# Editing a minibinder against an ASCH domain-containing protein

The binder covers a largely helical surface of an ASCH domain-containing protein from Alphaproteobacteria. Alanines and a leucine lie among charged side chains there, bordered by loops carrying acidic, basic and aromatic residues.

Target sequence: MSLSVEAALTRWPGAVTFRYGDSAALNAEILALVRSGAKTVSCDALAGFEARGEVLPEPGRVDIALDWTGRPACAVKTLAVEHLRFCDMDEDRVAPQGEFRDLAHWRQGYEAYLRRAGVFSPEAVMVVERFRVVEDFG

The binder has 63 residues, with an N-terminal loop leading into two helices.

Starting sequence: SEEERFGPGQPTIADLEFILEQFRRRYAARGRKDRAVAEAIAVFEERLREKAERVARGEEPDQ

The two are predicted to dock like this:
């Protein structure tokens, strides 16, 4: 039986719901990385958060990742957040993101992504979040 | 309003093969007992098959 969003929010008061990725396939892929422990770091541009008025990650927050059908997949807790420029990214911060072969791969993928979003520069501030799964709903 | 946390766009066939190989190594290292890793392997095997089919049909580039 899948857990409802209401039940998940009762277990984790103050959480917001969110989805990884912008397609069902990407969502499933990222959730697999997160739930397996292969992905414990994520990042995105600060300018993107600001442009959309979205809540920045903050240590101690727990939030609910949904699958593409809108059901809770897991609860994730933010452990640490740092800001650094795109050009200052390094292998130690890329490896736990779980999606990339190496830094060069990350740079290629993230430059393309940030250009599509209209916020790329080598000096773009990246919000880098370290997190862990605190509950796997299923 | 919906919060989205996403990385770069669609991975290439080679990207999916790399990720799948890492999961297979992790699964073997854990005595083939990690359910989340086994499920991840199934996810990435399906994604790889679907991507390869679309590329072969000319419905998308491998990039």
């Amino acid at each position: 039986m899948s857990l409802s969003v209401e039940a998940a929010l009762t277990r984790w008061p103050g959480a917001v719901t969110f989805r990884y990725g912008d397609s069902a396939a990407l969502n499933a892929e990222i959730l697999a990385l997160v739930r397996s422990g292969a992905k414990t770091v994520s990042c995105d541009a600060l300018a993107g958060f600001e442009a959309r008025g979205e809540v920045l990650p903050e240590p101690g927050r727990v939030d609910i990742a949904l699958d593409w059908t809108g059901r809770p997949a897991c609860a994730v807790k933010t452990l640490a957040v740092e800001h650094l420029r795109f050009c200052d990214m390094d292998e130690d911060r890329v490896a736990p993101q779980g999606e990339f072969r190496d830094l060069a791969h990350w740079r290629q993928g993230y430059e393309a992504y940030l250009r599509r979003a209209g916020v790329f520069s080598p000096e773009a501030v990246m919000v880098v979040e370290r997190f862990r799964v605190v509950e796997d709903f299923g | 309003s919906e919060e989205e946390r996403f990385g770069p766009g669609q991975p290439t066939i080679a990207d999916l093969e790399f990720i799948l190989e890492q999961f297979r190594r992790r699964y073997a290292a854990r005595g083939r007992k990690d359910r989340a890793v086994a499920e991840a392997i199934a996810v990435f095997e399906e994604r790889l098959r679907e991507k390869a089919e679309r590329v072969a049909r000319g419905e998308e580039p491998d990039q």

All structures and outcomes here are computed predictions, untested by experiment. Each design is compared with the parent sequence, the best so far, and its edits carry forward only where stated.

1. R5F ranks worse. Binder R5, in the N-terminal loop, has no consistent partner on the target, and the phenylalanine variant cannot be placed reliably, so the contacts do not explain the result.

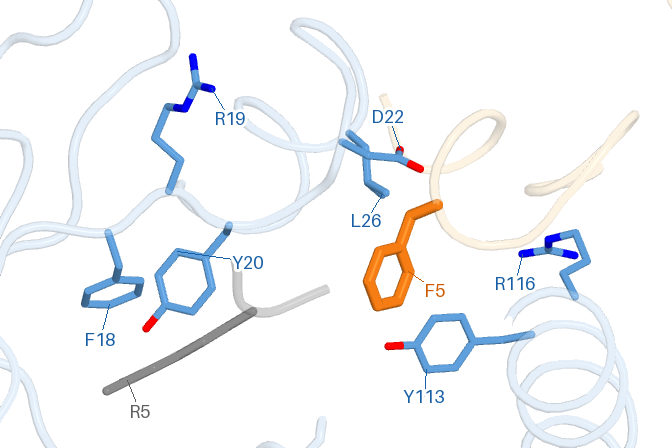
R5F on the parent's pose near target Y20, Y113 and R116, with the old side chain gray, the new one orange and target residues blue. Dashes in these pictures mark polar contacts in a single prediction; the text counts only contacts that most of the models share.

2. A36R is expected to be a much stronger binder. The alanine, in helix 2, only grazes target R35 and S36. In a shifted pose, arginine lies against both, forms a salt bridge with target D136 and hydrogen-bonds to the backbone of target G138. These gains apparently outweigh the like charge of target R35. This becomes the parent sequence.

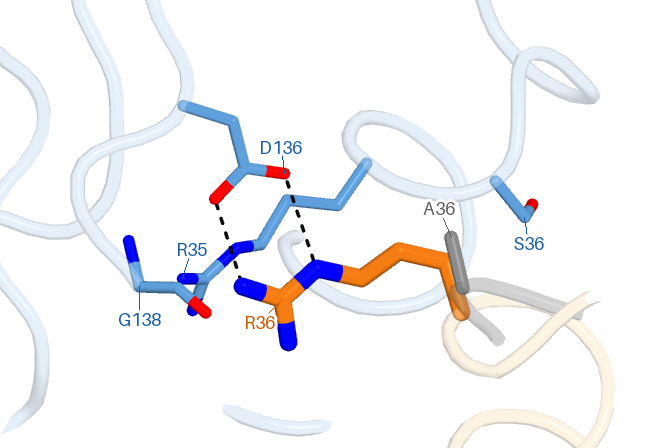
A36R with target R35, S36, D136 and G138.

3. D15L+V43T comes out far behind in the prediction. In the parent, binder D15 pairs with target R101 and hydrogen-bonds to H105, while binder V43 rests on target A28, E29 and A32. The variant has no dependable placement. Removing the charge or adding a hydroxyl beside the alanines could be responsible.

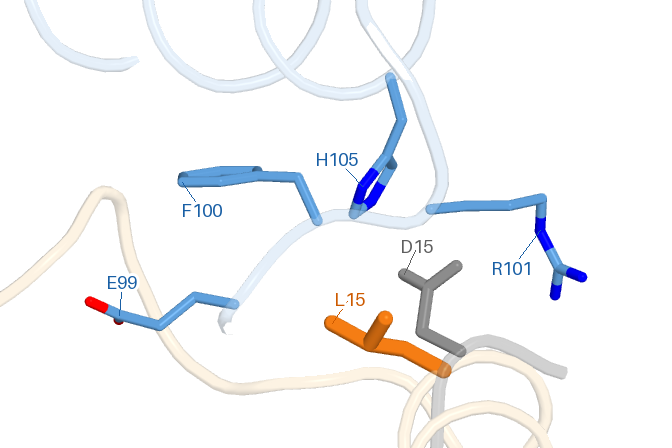
D15L with target E99, F100, R101 and H105.

4. F23W+F44K is predicted to destabilize the complex. The binder's two phenylalanines, one on each helix, converge on target L33. The variant sits differently, and neither replacement keeps a lasting contact. Extra bulk and a new charge may both suit this nonpolar spot poorly.

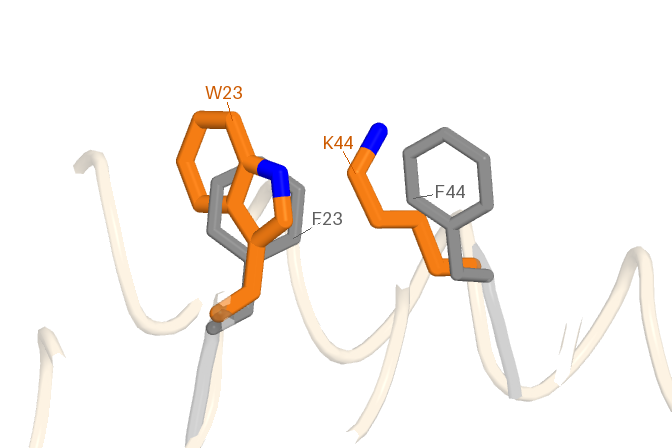
F23W+F44K, with the parent laid onto the new pose.

5. E4D+R26L ranks far worse. Binder E4 has no regular target partner, whereas binder R26 leans on target A38. Losing the long arginine may matter, but the variant's position is too uncertain to tell.

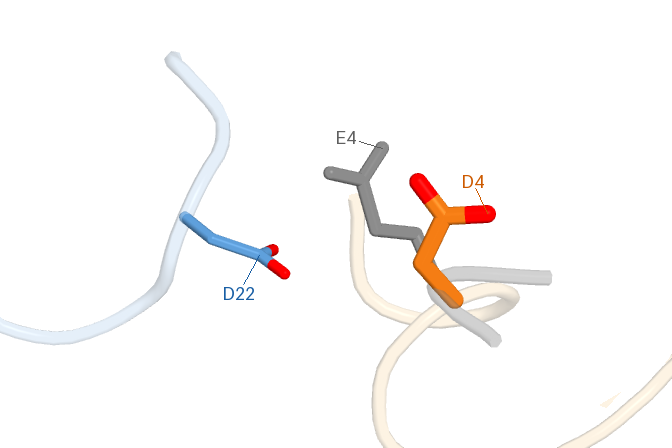
E4D on the parent's pose, near target D22.

6. F6N+R47K is expected to be a weaker binder. Binder F6 lies against target R116, a contact the small, polar asparagine gives up. Lysine preserves the salt bridge to target E29. The pose shifts, costing binder D15 its hydrogen bond to target H105 and binder F23 its contact with target S36.

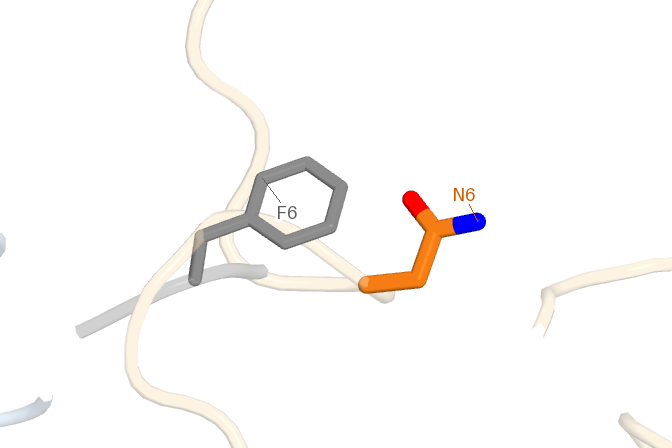
F6N, with the parent laid onto the new pose.

7. R5F+F6P comes out ahead in the prediction. The pose shifts, and binder F5 settles among target A47, G48, A51, Y113, A117 and V119, a mostly nonpolar pocket. Binder P6 meets target R116 and A117, and the backbone of binder G7 hydrogen-bonds to target R116, although binder R47 loses its salt bridge. Proline may shape the loop to present the ring, but design 1 also lacked A36R, so its role is not isolated. Both edits join the parent sequence.

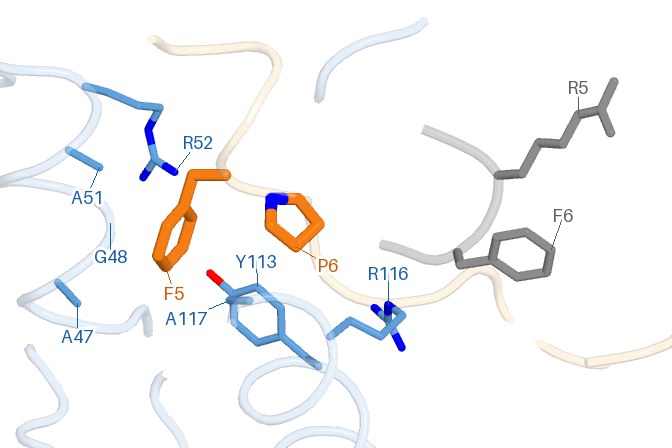
R5F+F6P near target A47, G48, A51, Y113, R116 and A117, with the parent laid onto the new pose.

8. R47K is predicted to destabilize the complex greatly. Arginine, on helix 2, spans target A25 and E29. Lysine gains a salt bridge to E29 but leaves A25, and binder V43 slips off target A28. Broad coverage of this target helix seems to be worth more than the charge pair.

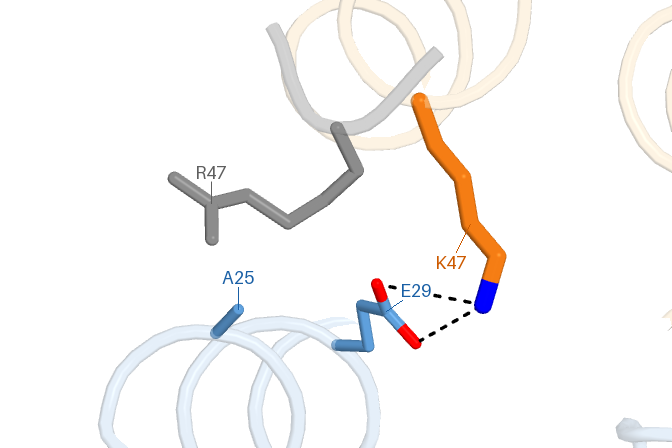
R47K with target A25 and E29.

9. F44M ranks far worse. Phenylalanine covers target E29 and L33, while methionine reaches only E29. Both side chains are hydrophobic, so this single edit suggests that the ring's shape and its contact with the leucine matter.

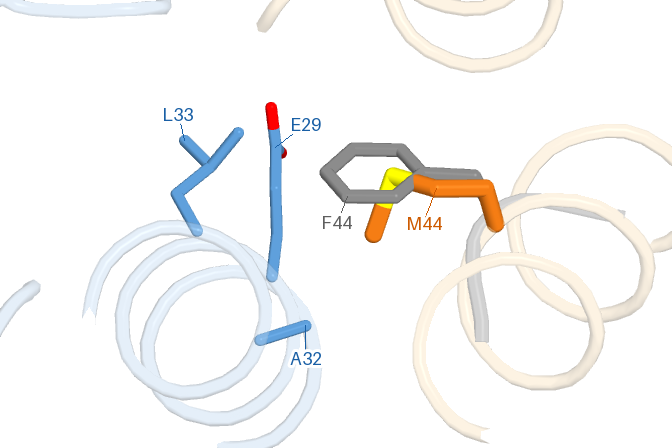
F44M with target E29, A32 and L33.

10. F5Y+R36K comes out behind in the prediction. Tyrosine leaves the nonpolar pocket for target Y20 and D44, and the binder loop lets go of target R116. Lysine keeps the salt bridge to target D136 but not the hydrogen bond to G138. The loop's rearrangement is the larger change, though either edit could contribute.

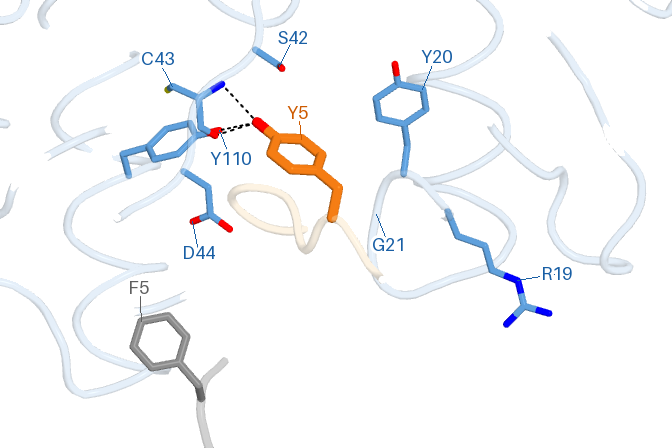
F5Y near target Y20 and D44, with the parent laid onto the new pose.

11. F5Y+R26M is expected to be a much weaker binder. Tyrosine again leaves the pocket, this time for target R52, perhaps because its hydroxyl is costly to bury. Methionine retains the contact with target A38, but removes a positive charge and may share the blame.

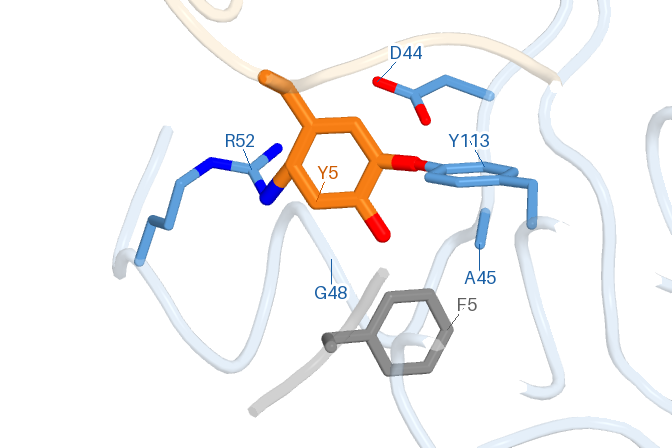
F5Y near target G48, R52 and Y113, with the parent laid onto the new pose.

12. D15L+R47M ranks worse. Leucine, on helix 1, rests against target E99, F100 and H105, but cannot reproduce aspartate's salt bridge to target R101 or its hydrogen bond to H105. Methionine keeps target E29 and loses A25. The added nonpolar contact apparently does not repay these losses.

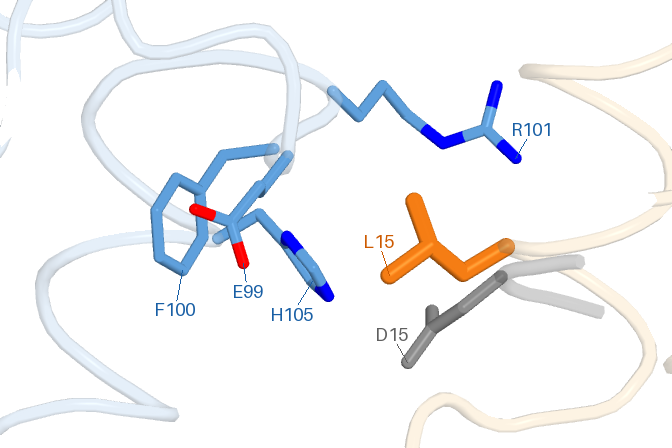
D15L with target E99, F100, R101 and H105.

13. G9F ranks about level with the parent sequence, which is retained. Glycine only brushes target R116, whereas phenylalanine reaches target E99. The loop gains other contacts too, but binder F5 withdraws from target A47, G48 and A51, so gains and losses may cancel.

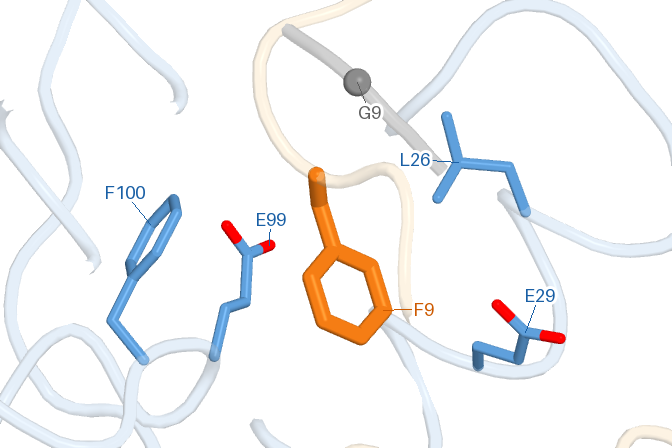
G9F near target E99 and F100, with the parent laid onto the new pose.

14. F18L+F23Y falls far behind in the prediction. On the parent's helix 1, F18 lies against target R101, and binder F23 covers target L33, S36 and A38. No trustworthy pose emerges for the variant. Losing the ring beside arginine or bringing a hydroxyl toward leucine are both plausible causes.

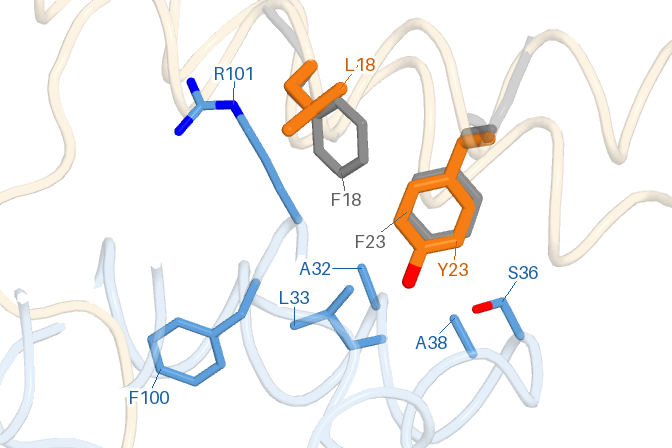
F18L+F23Y on the parent's pose, near target L33, S36, A38, F100 and R101.

15. D15I+F44D is predicted to destabilize the complex severely. Isoleucine cannot make aspartate's polar bonds to target R101 and H105, and the new aspartate puts a negative charge where a ring met target E29 and L33. Either could hurt, and the variant cannot be positioned with confidence.

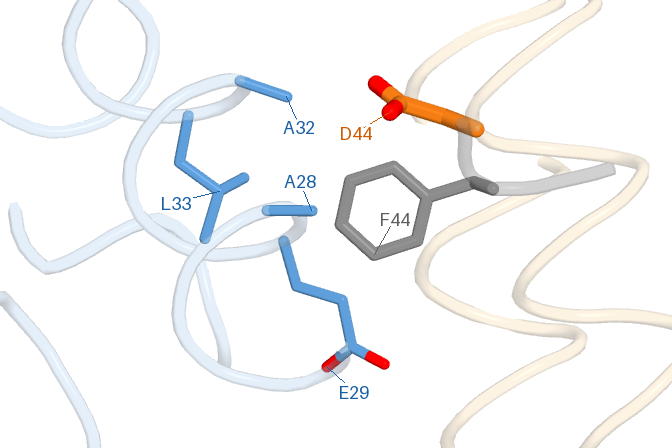
F44D on the parent's pose, near target A28, E29, A32 and L33.

16. F18W+F23L is expected to be a stronger binder. Tryptophan's wider ring keeps target R101 and adds F100. Leucine holds target L33 while releasing S36 and A38. Target S36 now meets binder V37 and accepts a backbone hydrogen bond from binder R30. Neither edit can be credited alone, and both enter the parent sequence.

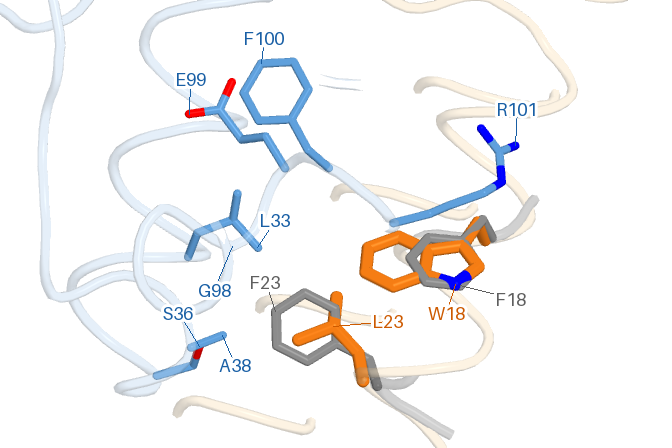
F18W+F23L with target L33, S36, A38, F100 and R101.

17. R36K+V37A leaves the prediction essentially unchanged and is not kept. Lysine preserves the salt bridge to target D136 without the hydrogen bond to G138. Alanine scarcely reaches target S36, and binder R30 loses its bond there, while binder Q10 gains one to target S23. The salt bridge may be the main contribution of binder position 36.

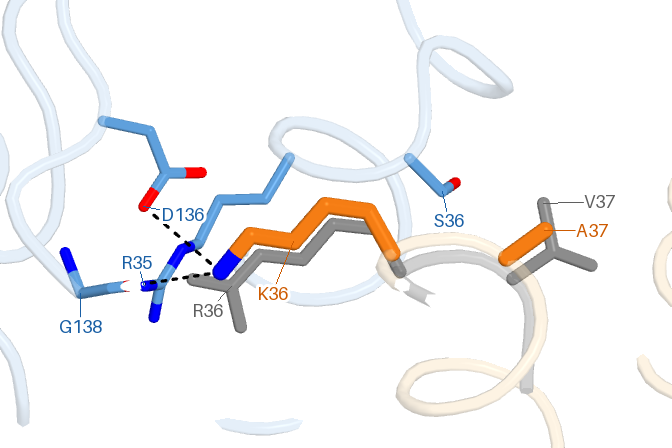
R36K+V37A with target R35, S36, D136 and G138.

18. P6Y+V43Y ranks far worse. Tyrosine at binder position 6 gives up proline's contacts with target R116 and A117 and only skims G109. At position 43, tyrosine trades target A32 for E29 and a hydrogen bond to the A25 backbone. The pose shifts and binder F5 loses part of its pocket, suggesting that one or both rings are too bulky.

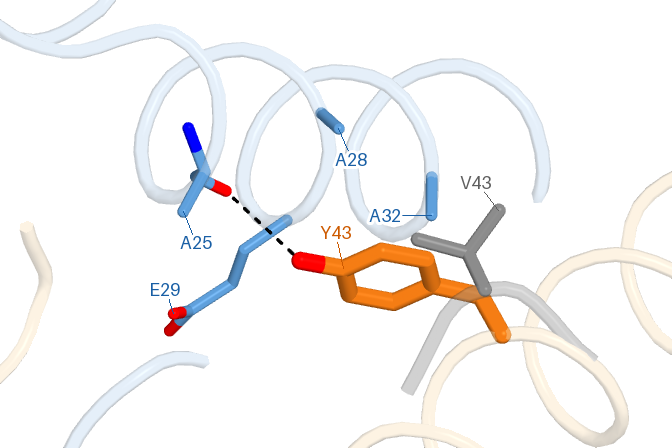
V43Y with target A25, A28, E29 and A32.

19. F44D is expected to be a much weaker binder. The ring's contacts with target E29 and L33 vanish, aspartate finds no stable partner, and the binder adopts another pose. A short acid probably covers the leucine poorly and is repelled by the glutamate.

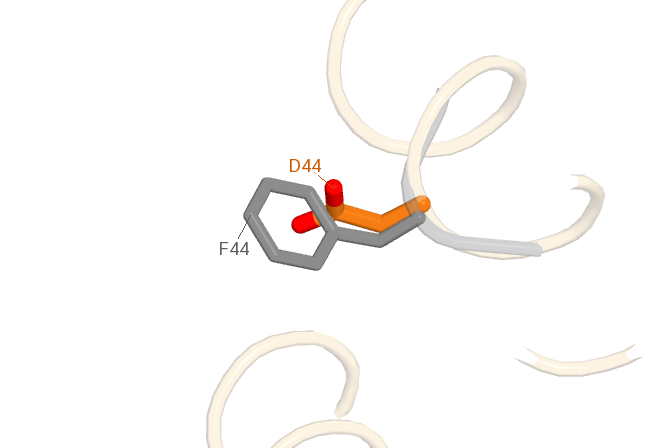
F44D, with the parent laid onto the new pose.

The best overall is design 16, which carries R5F+F6P+F18W+F23L+A36R. It ranks far better than the start, and its interface is predicted with confidence.

Final sequence: SEEEFPGPGQPTIADLEWILEQLRRRYAARGRKDRRVAEAIAVFEERLREKAERVARGEEPDQ

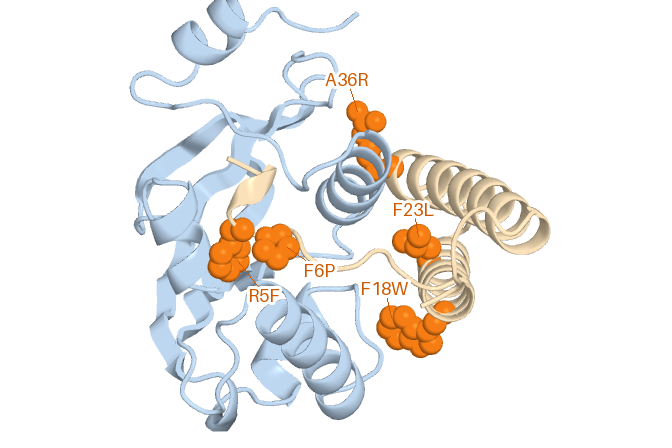
The final complex, with the target pale blue, the binder pale orange and side chains that differ from the start as orange spheres.

In the binder's loop, the predictions favor phenylalanine at position 5, filling the pocket around target Y113, together with proline at 6. On helix 1, they favor aspartate at 15 facing target R101 and H105, and the pairing of tryptophan at 18, over target F100 and R101, with leucine at 23, against target L33.

On helix 2, they favor a long, positive side chain at 36 to reach target D136, compact valine at 43 over target A28 and A32, phenylalanine at 44 across target E29 and L33, and arginine at 47 spanning target A25 and E29.

Single edits argue most clearly against methionine or aspartate at binder position 44 and lysine at 47. Paired edits suggest, less firmly, avoiding tyrosine at 5, nonpolar replacements at 15, larger rings at 23, and polar or bulky side chains at 43.